A nanobody against a bacterial cytoplasmic protein

The surface this nanobody covers is a patch of beta strands with hydrophobic and aromatic side chains, bordered by largely acidic loops and a short helical turn. The target is a bacterial cytoplasmic protein, possibly a single domain of it. All structures and binding changes here are a computational model's predictions, not experimental observations.

Target sequence: MGIKELLPIGSVVLLEGGEKKLMIFGIKQTADDVEYDYIGVIYPEGNLGNDQGQFFFQHEDIKEVIFKGYEDDERENFIGRLADFYAKQG

Starting nanobody: QVQLVESVGGLVQPGDSLRLSCAASGPNVDEYVLAWFRQVPGKEREFVSHINSDGITYYADSVEGRFTISRDSAKRTVYLQMNTLAPEDTAAYYCAATVPVGGGVLRPANFLSWGQGTLVTVSS

Folding the sequences together gives this model.
Amino acid sequence: MGIKELLPIGSVVLLEGGEKKLMIFGIKQTADDVEYDYIGVIYPEGNLGNDQGQFFFQHEDIKEVIFKGYEDDERENFIGRLADFYAKQG
Amino acid sequence: QVQLVESVGGLVQPGDSLRLSCAASGPNVDEYVLAWFRQVPGKEREFVSHINSDGITYYADSVEGRFTISRDSAKRTVYLQMNTLAPEDTAAYYCAATVPVGGGVLRPANFLSWGQGTLVTVSS
């Protein structure tokens, strides 16, 4: 899946096998030497404090996109720069 | 705020069995995914097993067929029955709890609450 096809932050999703929705607040996050497409917080609670309630997942884990987050030119420019960064990594 | 307290572990010989328990308390604990992880010093915590609120179970390949996770909603307790123990099962075992978000829930970073850990030693 290409970088430009990632969902914008603020998107709300339901993962396969999940009962609680997540809101995406970051992309391309690394945990334990594994790169994940997304990091999200539980919806509607959000961050529970002290790094609680944050969940790493891949795009293929998503069963349903409930709400697609806000997009504007600033986001378009950011995702373009990120895509260029990944294209230069061999 | 969910709190988790593991039972005392043990020192056993290869081929023995041991049962761990973890008492869970706090609001909505019956809705949480409960899990066991283990850690060898100098290594990262490793997923062992989890059980969803509906009773569906999952196991790491290294323990499937030998370990059984179960939960007792009335006692708010999760158990790990460990059969046919081997030296490679030696570790600190941790009980953990998280909300049922699905997907990559197997990672330690996706768990909200942790017990203090209990040592299981399998020696020849």

Numbering runs sequentially along each chain, without an antibody scheme. The starting interface is built on CDR3. The nanobody's Val99, Val101, Asn110 and Leu112 gather around the target's Phe55, while its Pro100 and Gly103 form backbone hydrogen bonds with the target loop from Glu16 to Lys20. Every replacement is in the nanobody, and each mutant is compared with the template, the best design so far.

Val99 to Ala with Gly104 to Tyr is predicted to impair binding severely. In the template, Val99 rests against the target's Ile42 and Phe55, and Gly104 only grazes its Phe56 and Asp61. The mutant has no reliable pose, so lost packing at 99 and crowding at 104 are both just possibilities.

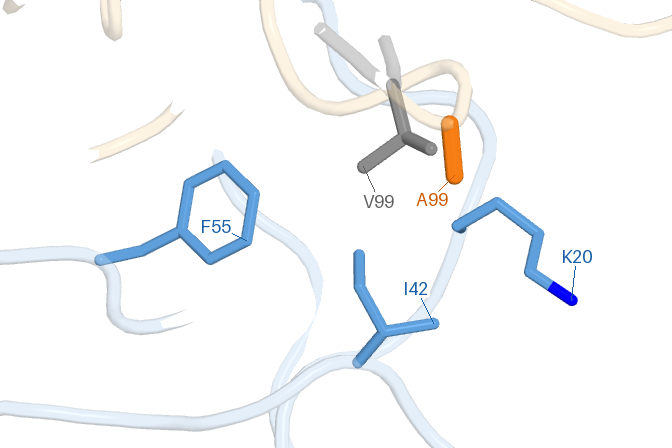
Val99 to Ala near the target's Lys20, Ile42 and Phe55, with the old side chain gray, the new one orange and target residues blue. Dashes in these pictures mark polar contacts in a single prediction; a bond that most other predictions lack is treated as absent in the text.

Val101 to Ile with Gly104 to Arg is expected to give a stronger binder. Ile101 keeps the contact with the target's Leu22 and Phe55. Arg104 adds a salt bridge to its Asp61 and a hydrogen bond to its Glu60 backbone, suggesting that positive charge suits this acidic edge. The nanobody's Val105 gains packing, while Gly103 loses its backbone bond. This mutant becomes the template.

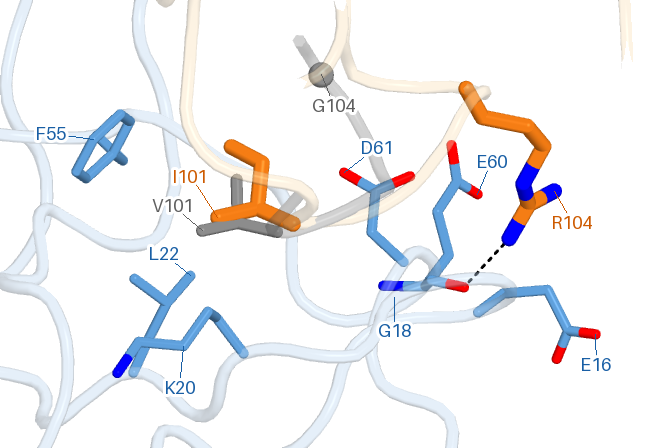
Val101 to Ile and Gly104 to Arg among the target's Glu16, Leu22, Phe55, Glu60 and Asp61.

Pro108 to Ala with Leu112 to Val is predicted to bind more weakly. Neither residue at 108 makes a lasting contact. The shorter Val112 leaves the target's Phe55 for Gln52, and the pose shifts, separating Val99 from the target's Ile42. The rearrangement may cost more than its new contacts return.

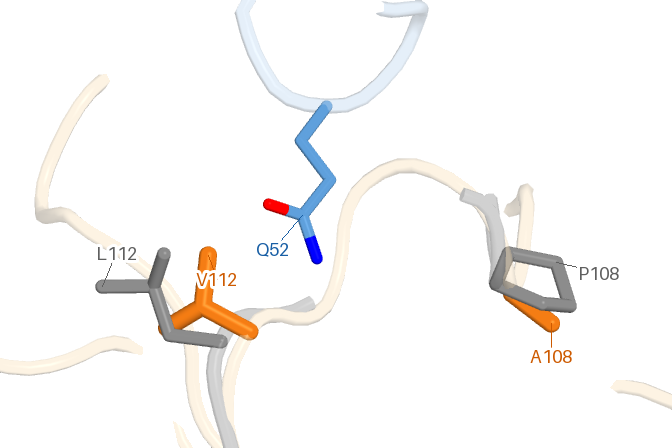
Leu112 to Val and Pro108 to Ala with the target's Gln52, the old binder overlaid on the new pose.

Asp54 to His with Leu112 to Val is predicted to diminish binding sharply. The replacements remove a CDR2 negative charge near the target's Glu19 and shorten a side chain lying on its Phe55. Relieving repulsion should help in principle, but no dependable pose emerges to explain the result.

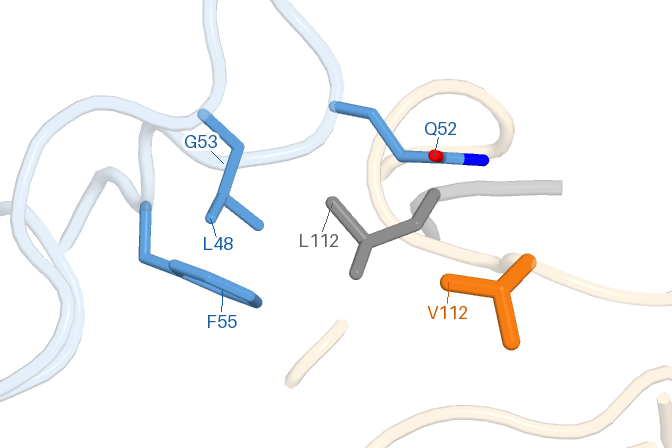
Leu112 to Val beside the target's Leu48, Gln52, Gly53 and Phe55.

Asn28 to Gly with Leu112 to Val is expected to be a much weaker binder. Position 28, in CDR1, has no stable contact before or after. The pose shifts, Val112 only brushes the target's Gln52, and both it and Val99 lose the target's Phe55, which plausibly accounts for the decline.

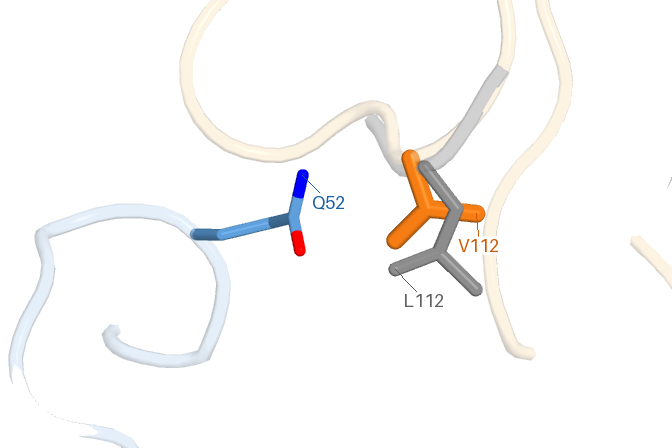
Leu112 to Val near the target's Gln52, with the old binder superimposed on the new pose.

Tyr58 to Lys with Ala109 to Pro is predicted to improve binding. Position 58, in CDR2, makes no persistent contact either way. Ala109 touches the target's Phe56, whereas the proline ring also reaches its Ala31 and Asp32 and may stiffen CDR3. Lysine could contribute through long-range attraction to the acidic target. Val99 and Arg107 lose some packing, but both replacements enter the template.

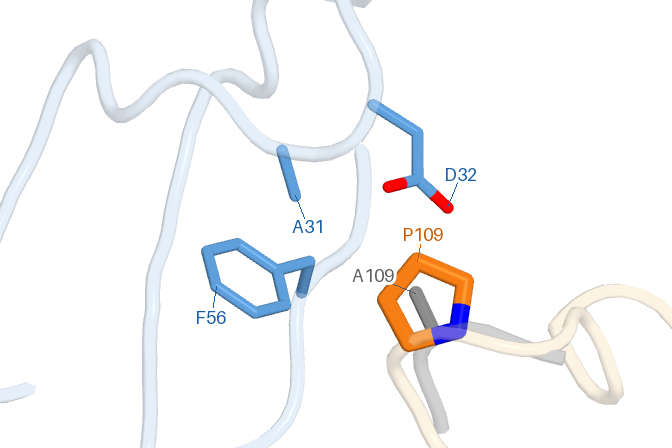
Ala109 to Pro against the target's Ala31, Asp32 and Phe56.

Pro100 to Gly with Asn110 to Pro is predicted to impair binding greatly. Pro100 lies against the target's Glu19 and Lys20 and pairs with their backbone, while Asn110 covers its Phe55 and hydrogen bonds to its Phe56 backbone. No credible pose results. Glycine may loosen the first site, and proline has no hydrogen bond donor for the second.

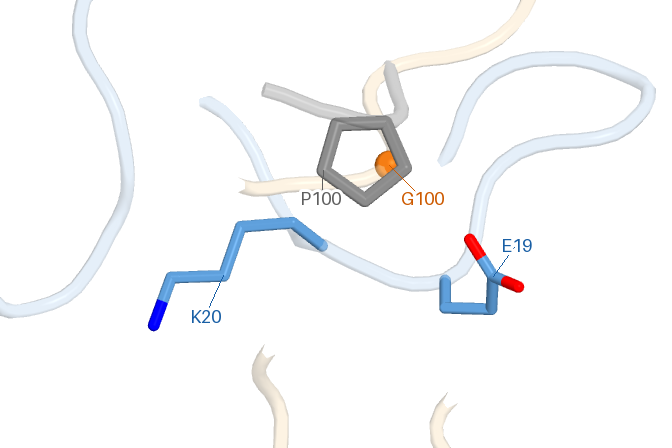
Pro100 to Gly beside the target's Glu19 and Lys20.

With Val99 to Ile and Asn110 to Phe, the nanobody is predicted to bind far more weakly. Both original residues touch the target's Phe55, and the mutant cannot be placed with confidence. Phenylalanine lacks asparagine's polar amide, a possible cause, though the effect of Ile99 cannot be separated.

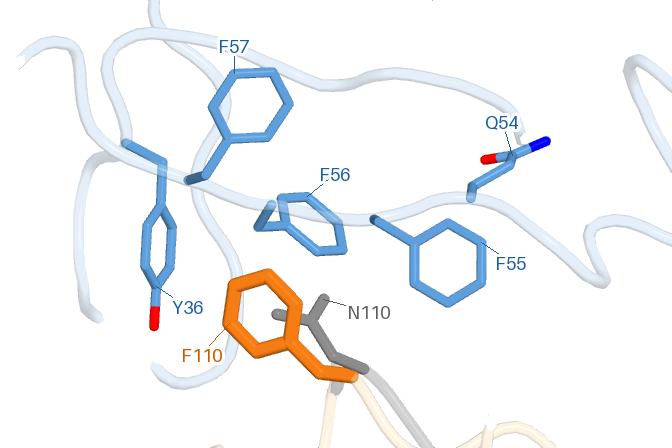
Asn110 to Phe near the target's Tyr36, Phe55 and Phe56, with the mutant overlaid on the earlier pose.

Ile101 to Pro with Gly102 to Pro is expected to give a far weaker binder. Pro101 gives up the target's Leu22 and scarcely reaches Phe55. In a shifted pose, Pro102 moves from the edge of the target's Glu16 loop onto its Lys20, Leu22, Ile42 and Phe55, and Pro100 loses its backbone bond to the target's Glu19. Consecutive prolines probably force CDR3 out of register.

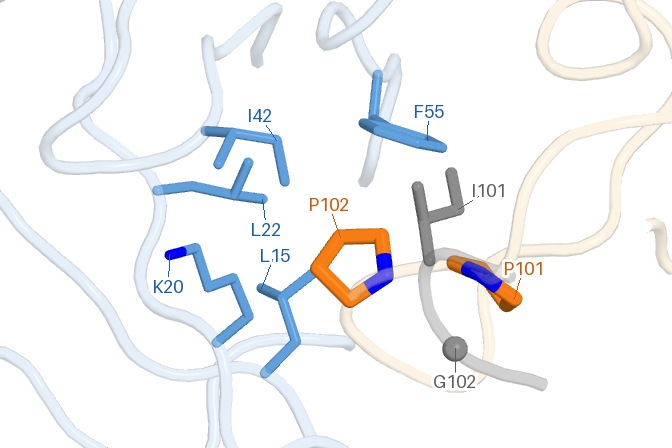
Ile101 to Pro and Gly102 to Pro by the target's Lys20, Leu22, Ile42 and Phe55, the old binder overlaid on the new pose.

Combining Gly102 to Arg, Gly103 to Ala, Asn110 to Phe and Leu112 to Met is predicted to diminish binding drastically. The template's glycines skim the target's Glu16 loop, and Asn110 and Leu112 meet its Phe55. Without a trustworthy pose, no single cause can be assigned, although this mutant again discards the amide at 110.

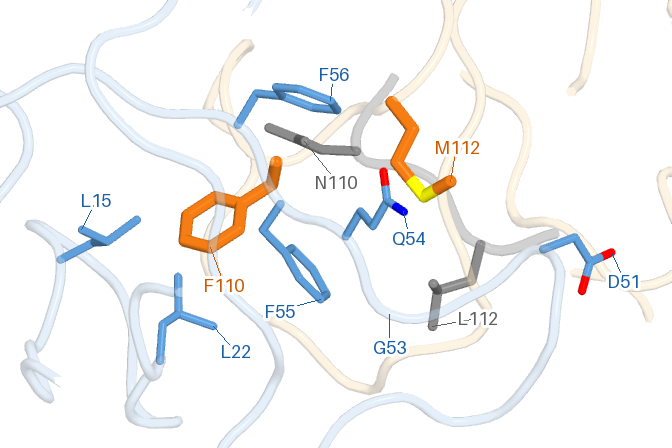
Asn110 to Phe and Leu112 to Met around the target's Gln54, Phe55 and Phe56.

Val105 to Ala with Asn110 to Asp is predicted to bind much more weakly. Ala105 loses valine's contact with the target's Leu15 and Asp61. Asp110 still lies on its Phe55, but the hydrogen bond to its Phe56 backbone disappears. Aspartate matches asparagine in size yet cannot donate through its side chain, so shape alone seems insufficient here.

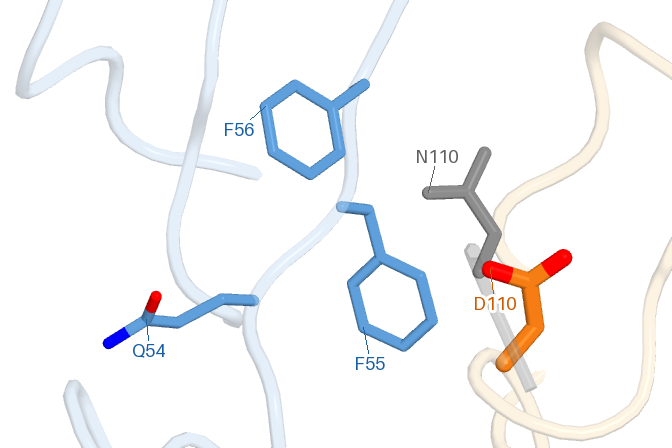
Asn110 to Asp next to the target's Gln54, Phe55 and Phe56.

Asp54 to His with Val99 to Tyr is predicted to boost binding. His54 turns a like-charge approach to the target's Glu19 into a hydrogen bond, and Tyr99 trades the target's Phe55 for its Ile42 and Leu48. Either could help, and the earlier His54 mutant shows that histidine guarantees no predicted gain. Both are carried into the template.

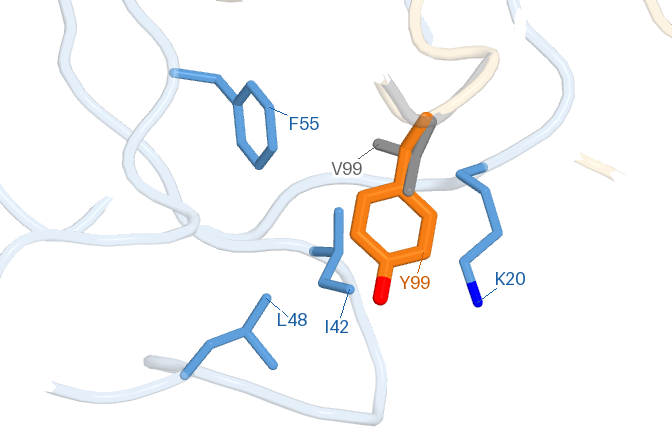
Val99 to Tyr among the target's Lys20, Ile42, Leu48 and Phe55.

On this template, Asn28 to Gly with Leu112 to Val is predicted to leave binding about unchanged. Position 28 remains out of contact, and Val112 lets go of the target's Gln52 but keeps Phe55. The same pair fared badly before, so its effect appears to depend on the surrounding sequence. The template stays as it is.

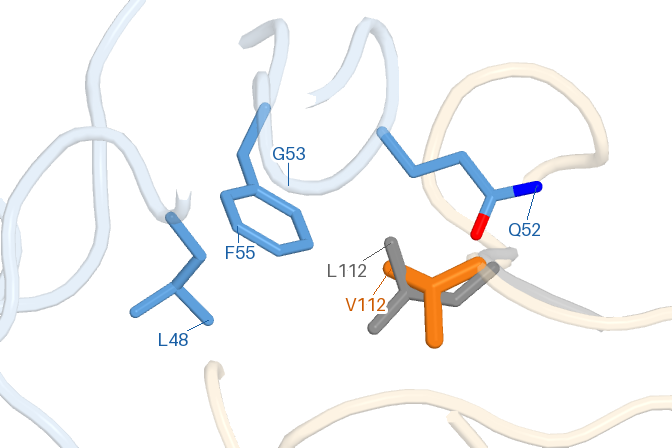
Leu112 to Val alongside the target's Leu48, Gln52, Gly53 and Phe55.

His54 to Tyr, Pro100 to Tyr, Gly102 to Asn and Leu112 to Tyr together are expected to make a much weaker binder. The original residues at 54, 100 and 102 line the target loop around Glu19, and Leu112 meets its Gln52 and Phe55. The added bulk may not fit, but the pose is too uncertain to tell.

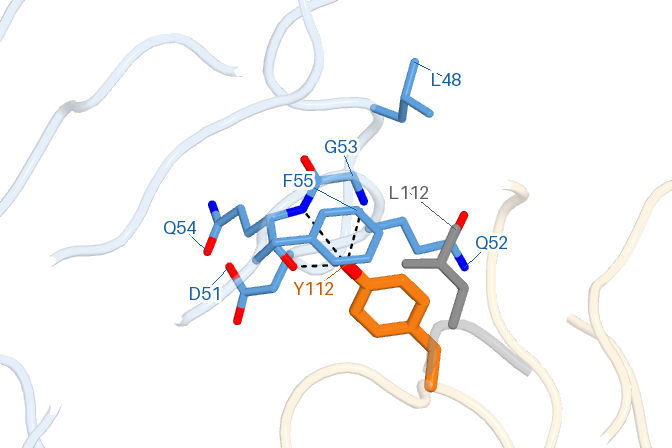
Leu112 to Tyr near the target's Leu48, Gln52 and Phe55.

The mutant with His54 to Asp, Tyr99 to Pro, Gly103 to Ala and Val105 to Arg is predicted to impair binding heavily. Asp54 again faces the target's Glu19 with like charge, Pro99 exchanges the target's Leu48 for Phe55, and Arg105 loses valine's packing. Ala103 gains a backbone bond to the target's Glu16, apparently too little to compensate.

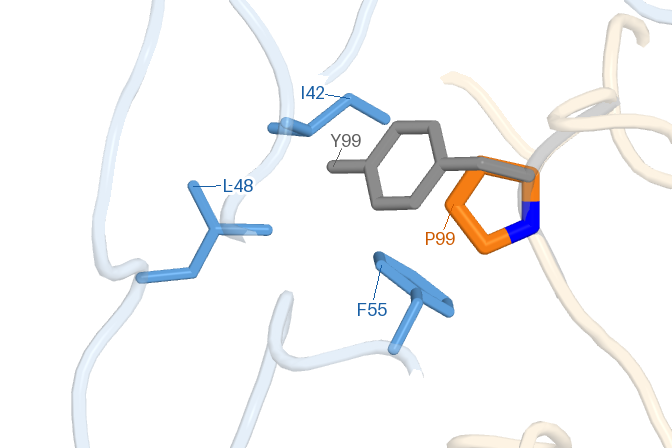
Tyr99 to Pro by the target's Ile42, Leu48 and Phe55.

Tyr99 to Val, Pro108 to Ala, Phe111 to Ile and Leu112 to Val are together predicted to bind more tightly. Val99 leaves the target's Leu48 and nestles against its Lys20, Ile42 and Phe55. Val112 retains the target's Gln52 and Phe55 and adds a backbone hydrogen bond to Gln52. Positions 108 and 111 make little or no contact and may act through loop shape. Gly103 and Arg104 gain backbone bonds as Val105 loses its packing. Credit belongs to the set, which becomes the template.

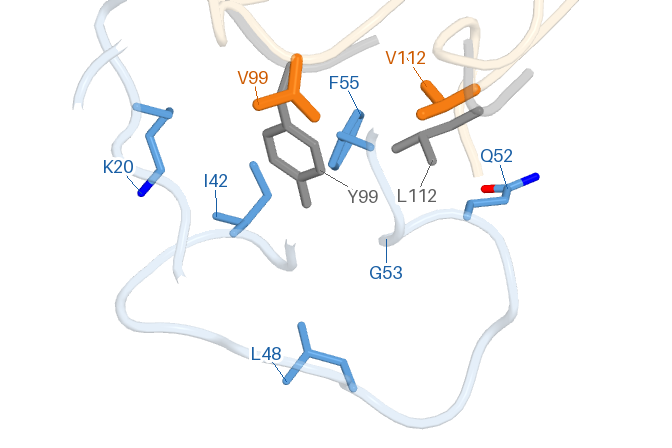
Tyr99 to Val and Leu112 to Val with the target's Lys20, Ile42, Gln52 and Phe55.

Gly102 to Asp with Pro109 to Ser is predicted to diminish binding steeply. Gly102 lies near the target's Glu16, where aspartate could be repelled, and serine lacks the ring that covers the target's Ala31, Asp32 and Phe56. With no convincing pose, both explanations remain tentative.

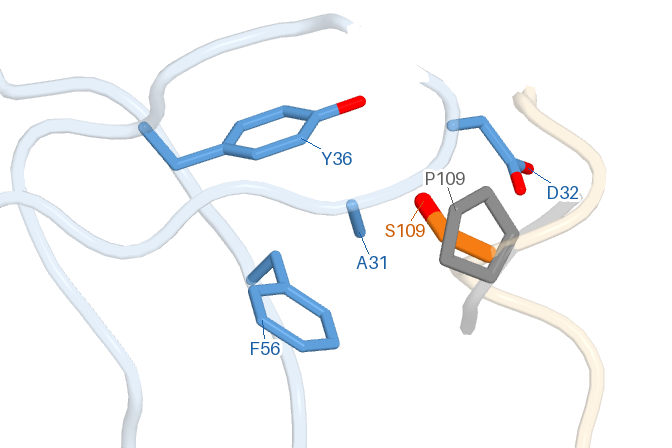
Pro109 to Ser near the target's Ala31, Asp32, Tyr36 and Phe56, with the mutant placed on the earlier pose.

The best design is the template carrying His54, Lys58, Ile101, Arg104, Ala108, Pro109, Ile111 and Val112, with Val99 restored. Its interface is confidently modelled, and it is expected to be a much stronger binder than the start.

Final nanobody: QVQLVESVGGLVQPGDSLRLSCAASGPNVDEYVLAWFRQVPGKEREFVSHINSHGITKYADSVEGRFTISRDSAKRTVYLQMNTLAPEDTAAYYCAATVPIGGRVLRAPNIVSWGQGTLVTVSS

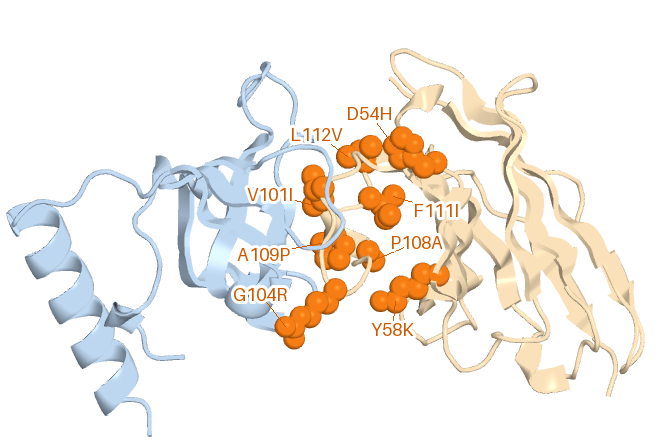
The whole final complex, with the target pale blue, the nanobody pale orange and side chains that differ from the start as orange spheres.

The predictions favor hydrophobic side chains around the target's Phe55, Leu22 and Ile42, supplied by the nanobody's Val99, Ile101 and Val112. Position 99 also accepts tyrosine, and valine at 112 depends on context. They favor Pro100 and Gly103 pairing with the backbone of the target's Glu16 to Lys20 loop, Pro109 over its Phe56, and Asn110 hydrogen bonding to that residue's backbone. The acidic rim suits donors and positive charge: His54 meets the target's Glu19, Arg104 its Glu16 and Glu60, and Arg107 its Asp61. The predictions argue against placing acidic residues near that rim and against replacing Pro100, Gly102 or Asn110. Every mutant altering one of those three fares far worse, although none changes it alone.